Interviewer: What surface does this minibinder cover?

Designer: It lies across a helical patch and neighboring loops and strands of a DNA/RNA non-specific endonuclease from Streptomyces, a surface rich in lysine and arginine. All structures and binding outcomes here are computed predictions, and none has been measured.

Interviewer: The target sequence is: MGLTPCDETDPSWGGRVQYGERDHLGRATGVHATLRPDMMGGRTDPQVDPAGWEPKKGYNRAHLLGAQLGGSNKSDENFVTMHAYANSPEMRKIETQVRRAVEAGETIQYSVTPIHDGDSLVPRAVTIEAYGSNGFQFTPRGAQSGTNAITILNVPKR

The 83-residue binder starts as: MRKPGDKWIAEATSQADKDKPTKYLYGKSAEELFKRAKKFIEEYTGLKVKKELMVDEDEELGMSYALYQLENGDYWSVLVEKR

We compare each mutant with the template, the best design so far. What does Y65F do, in the binder's fourth strand?

Designer: It ranks better and becomes the template. The tyrosine rests against the target's S88 and P89, while phenylalanine keeps those contacts and also reaches R92 and K93. A ring without a hydroxyl may sit more comfortably against proline and the hydrocarbon stems of those basic side chains.

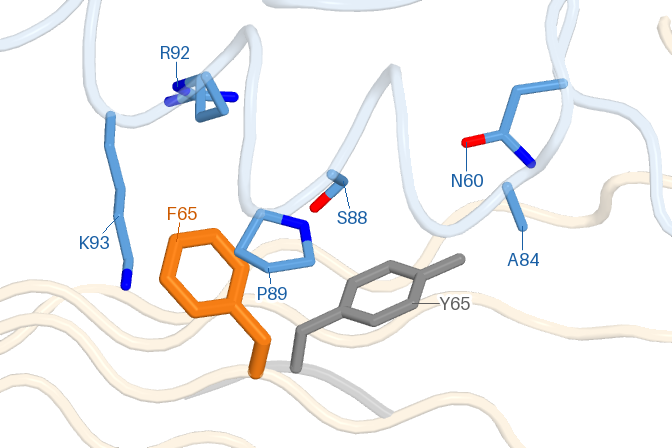
Y65F near target S88, P89, R92 and K93, with the old side chain gray, the new one orange and target residues blue. Dashes in these pictures mark polar contacts in a single prediction; the discussion ignores those that don't recur across predictions.

Interviewer: And D74S, in the fifth strand?

Designer: That ranks far worse. The aspartate forms a salt bridge with the target's K56, whereas serine finds no steady partner. Losing the charge pair is a likely cause, though binder T22 also loosens its hold on target D45.

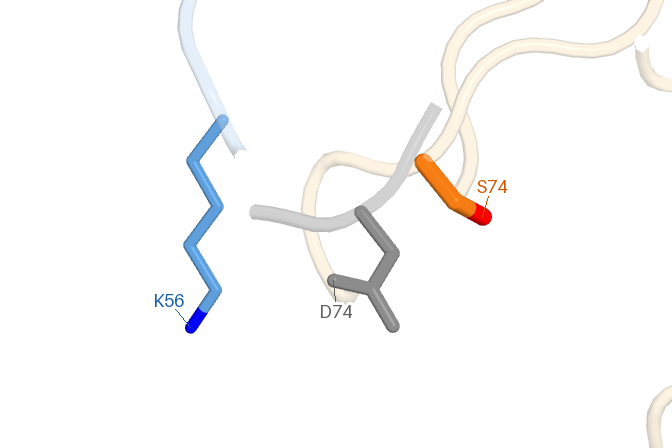
D74S beside target K56.

Interviewer: What about T13K/Q15N, in the first strand and the following loop?

Designer: The pair is predicted to diminish binding. Lysine keeps the threonine's contact with target P46 and adds T44. Asparagine preserves the hydrogen bonds to target N60 and R61, but the shorter side chain no longer nestles against N60. Binder T22 also lets go of target D45. Neither edit can be blamed alone.

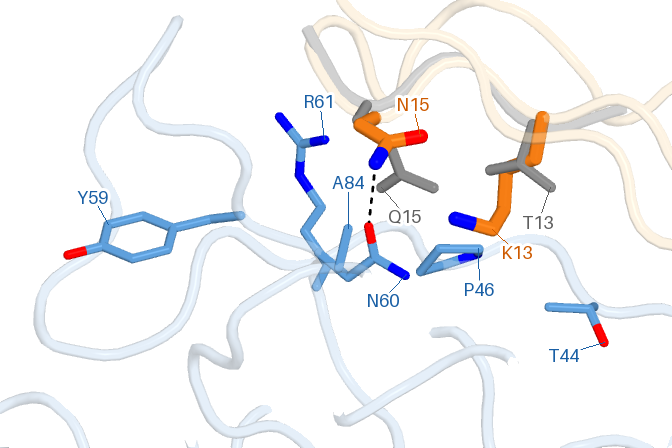
T13K/Q15N with target T44, P46, Y59, N60, R61 and A84.

Interviewer: How does D56W fare, in the third strand?

Designer: It ranks worse. Aspartate touches the target's P89 and pairs with the charge of K93. Tryptophan lies against both and Y85 too, but gives up the salt bridge, and binder M54 loses its contacts with Y85 and P89. The large ring seems to take over its neighbor's surface without making up for the charge.

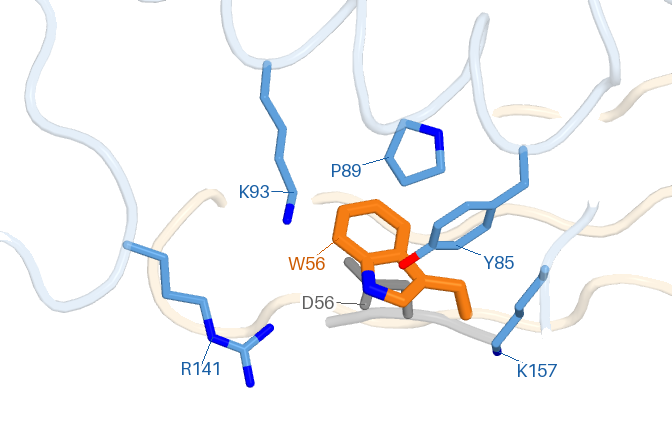
D56W among target Y85, P89, K93, R141 and K157.

Interviewer: What happens with E81V, in the fifth strand?

Designer: Predicted binding diminishes. Glutamate forms salt bridges with R99 and R100 on the target's helix, and valine makes no lasting contact. Those arginines presumably call for both reach and negative charge, and valine offers neither.

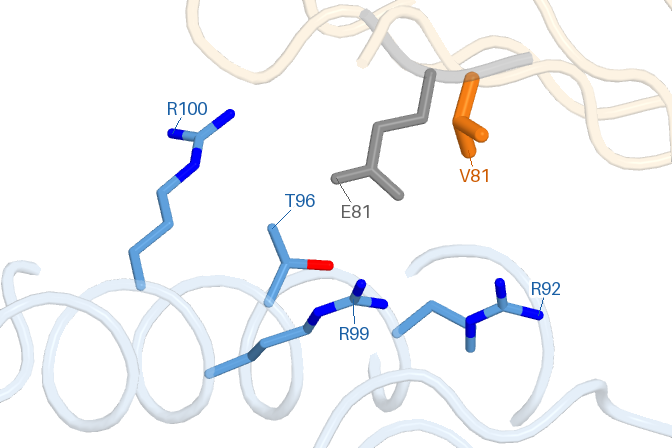
E81V facing target R92, T96, R99 and R100.

Interviewer: Take Y24W/F65W, in the second and fourth strands.

Designer: This mutant ranks worse. Binder W24 still leans on target R43 but loses the tyrosine's hydrogen bond to the T44 backbone. Binder W65 gains a hydrogen bond to target S88 while losing touch with R92. Either exchange could account for the drop.

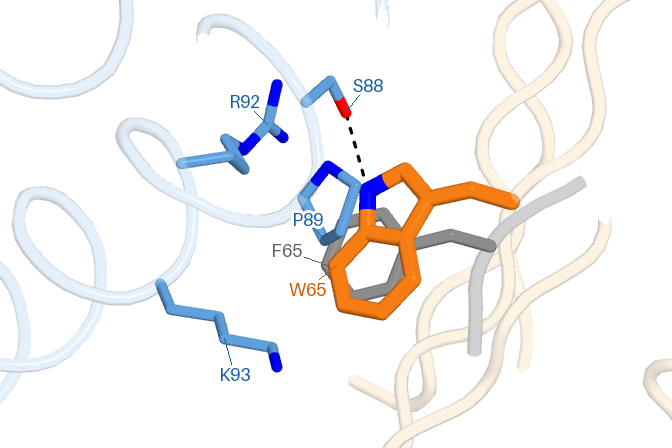
F65W against target S88, P89, R92 and K93.

Interviewer: What does T22H do, in the loop before the second strand?

Designer: It ranks far worse. Threonine fits closely against the target's loop, hydrogen bonding to the T44 backbone and, through both its own backbone and its side chain, to D45. Histidine merely touches T44 and P46. The bulky ring probably disrupts the close approach those bonds require.

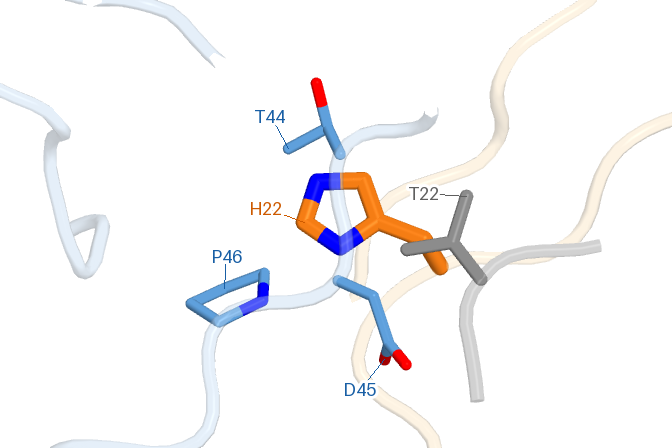
T22H beside target T44, D45 and P46.

Interviewer: And T22D at the same position?

Designer: It is predicted to diminish binding sharply. Aspartate touches target T44 but keeps none of the threonine's hydrogen bonds, and target D45 may repel it. With both a ring and an acid faring badly, I infer that this spot favors a small, neutral hydrogen bonder.

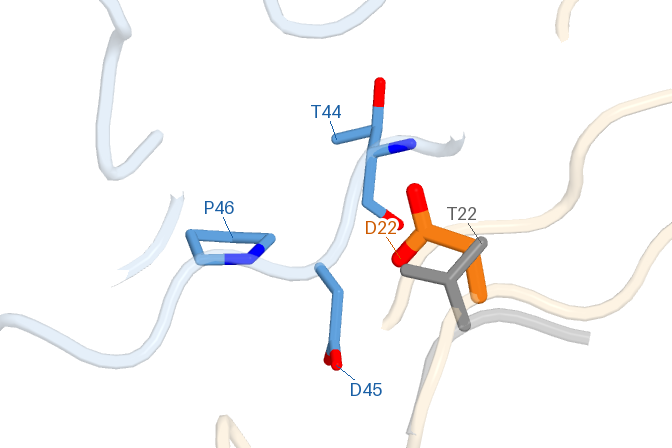
T22D beside target T44, D45 and P46.

Interviewer: What about D58L, in the third strand?

Designer: The ranking is far worse. Aspartate lies against the target's K93 and forms a salt bridge with it, while leucine has no stable contact. Binder M54 and D56 also come away from target P89, which suggests that the charge pair helps seat the whole strand.

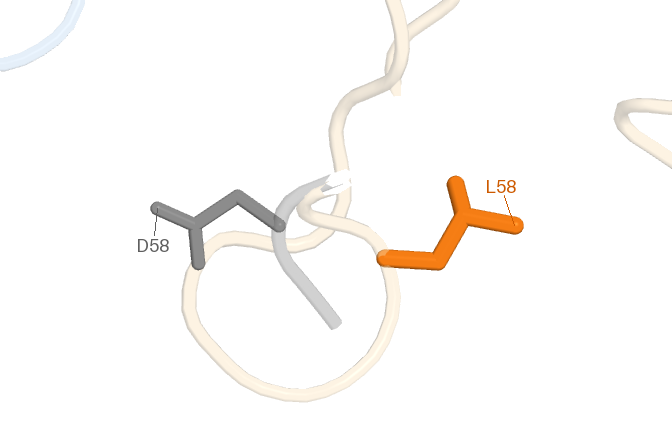
D58L, with the old binder laid onto the new pose and no target residue close enough to draw.

Interviewer: How does Q15E/F65H compare?

Designer: It ranks about the same, so the template stays. Glutamate retains the glutamine's contacts with target N60 and R61 and adds a salt bridge to R61. Histidine adds a hydrogen bond to target S88 but loses the phenylalanine's contact with K93. The edits might offset each other, or both might be neutral.

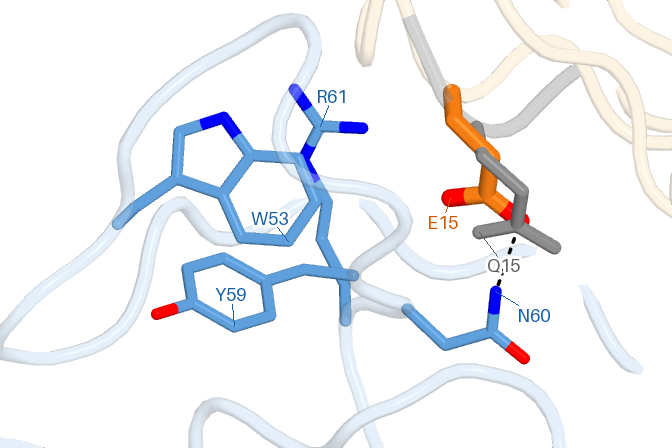
Q15E with target W53, Y59, N60 and R61.

Interviewer: What comes of Y75L, in the fifth strand?

Designer: It is predicted to boost binding, and joins F65 in the template. Tyrosine touches the target's K56 and G58, and leucine only G58. Elsewhere, binder K18 and T22 gain backbone hydrogen bonds to target Q47 and R43, though T22 drops a bond to D45. A smaller side chain may let the binder settle differently, but the local contacts don't explain the gain.

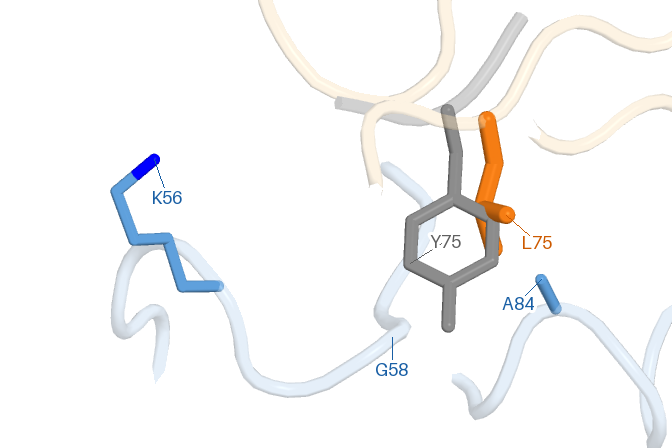
Y75L near target K56, G58 and A84.

Interviewer: And A16S/L61D, in separate binder loops?

Designer: Together they rank worse. Alanine only grazes target W53 and R61, while serine hydrogen bonds to the backbone of target P55. Binder D61 forms salt bridges with target K93 and R141, but loses the leucine's contact with Q97 and its backbone hydrogen bond to R100. New polar contacts need not outweigh what they replace, although the cost could come from either edit.

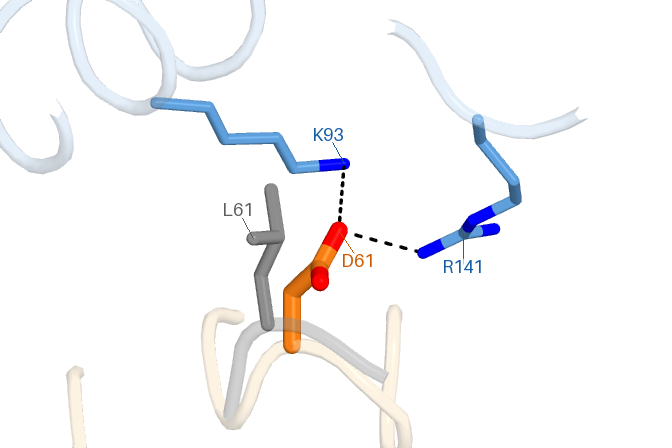
L61D near target K93 and R141, with the old binder laid onto the new pose.

Interviewer: What about L67H/S77D, in the fourth and fifth strands?

Designer: This mutant ranks better, and both edits enter the template. Leucine touches the target's A84 and Y85. Histidine keeps A84, gives up Y85 and hydrogen bonds to the S88 backbone. Binder S77 has no steady partner in the outgoing template, whereas aspartate hydrogen bonds to target N60. Both new bonds plausibly help, but the credit can't be divided.

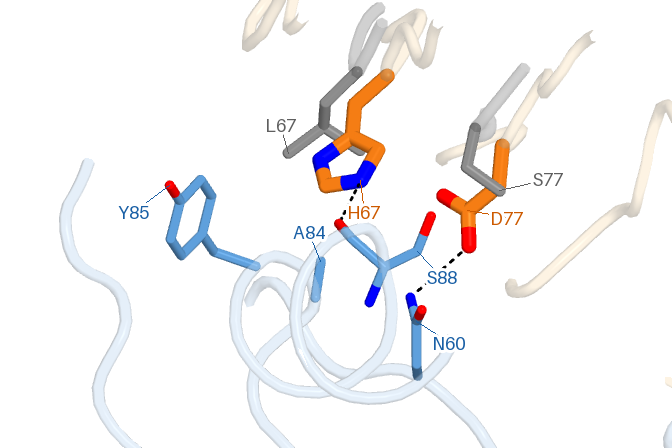
L67H/S77D with target N60, A84, Y85 and S88.

Interviewer: What does F65Y do in this template?

Designer: Restoring tyrosine ranks worse. Both rings touch the target's P89, R92 and K93, so the local contacts don't distinguish them, though binder M54 loses target Y85 and P89. Phenylalanine now leads tyrosine in two backgrounds, perhaps because the hydroxyl takes up room without finding a partner.

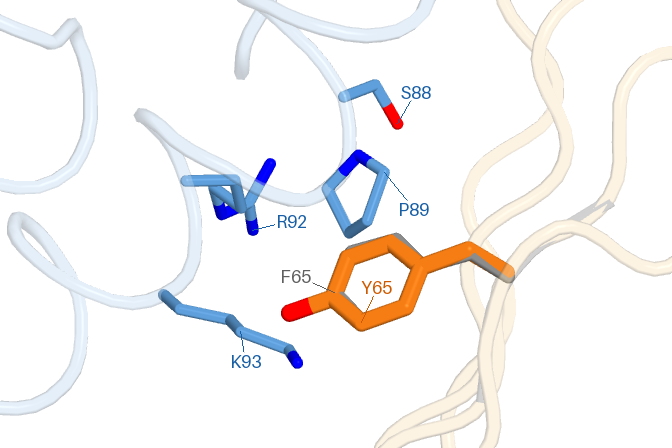
F65Y against target S88, P89, R92 and K93.

Interviewer: How about G62Q, in the fourth strand?

Designer: Predicted binding is essentially unchanged, and the template keeps glycine. Neither residue makes a steady contact with the target, which probably explains why the extra side chain is tolerated without helping.

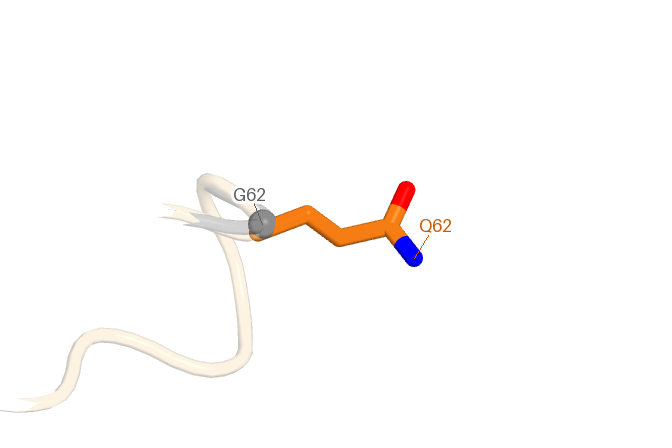
G62Q, with no target residue close enough to draw.

Interviewer: And E60Q/H67S, in a loop and the fourth strand?

Designer: That ranks worse. Neutral glutamine loses the glutamate's salt bridge with target R141. Serine loses the histidine's contact with target A84 and its hydrogen bond to the S88 backbone, probably because it is too short. Either loss, or both, could matter.

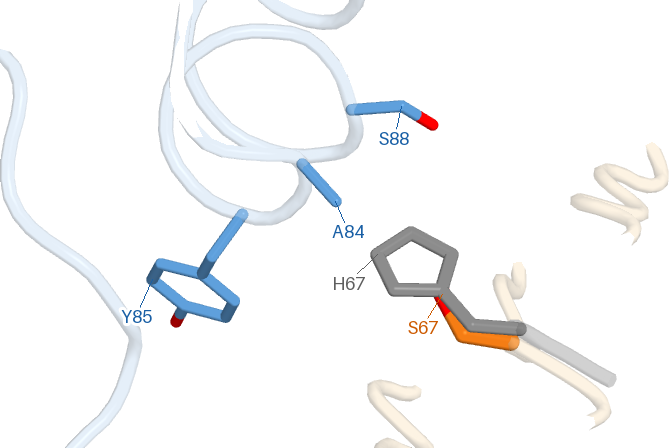
H67S near target A84, Y85 and S88.

Interviewer: Which design comes out best overall?

Designer: The one carrying Y65F/L67H/Y75L/S77D. It ranks far better than the start, and its interface is predicted with confidence.

Its sequence is: MRKPGDKWIAEATSQADKDKPTKYLYGKSAEELFKRAKKFIEEYTGLKVKKELMVDEDEELGMSFAHYQLENGDLWDVLVEKR

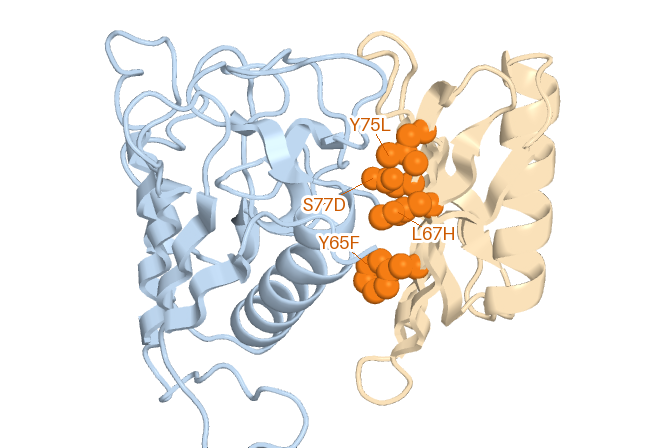
The whole final complex, with the target pale blue, the binder pale orange and side chains that differ from the start as orange spheres.

Interviewer: So what does this target want from a binder?

Designer: The predictions favor acids facing its basic residues: binder D74 at target K56, binder D56 and D58 at target K93, and binder E81 at target R99 and R100. Against the target's loop around T44 and D45, they favor the small, neutral threonine at binder position 22.

They also favor phenylalanine over tyrosine at binder position 65, against target P89, R92 and K93, and leucine over tyrosine at 75, beside target G58. Binder H67 and D77 are favored as a pair, hydrogen bonding to target S88 and N60. Binder Q15, Y24, E60 and L61 look worth keeping, though they change only alongside other edits, and glutamate at 15 may serve too.

The predictions discourage trading those salt bridges for neutral or hydrophobic side chains, putting a ring or an acid at binder position 22, and assuming that a larger side chain or an added contact must improve the fit.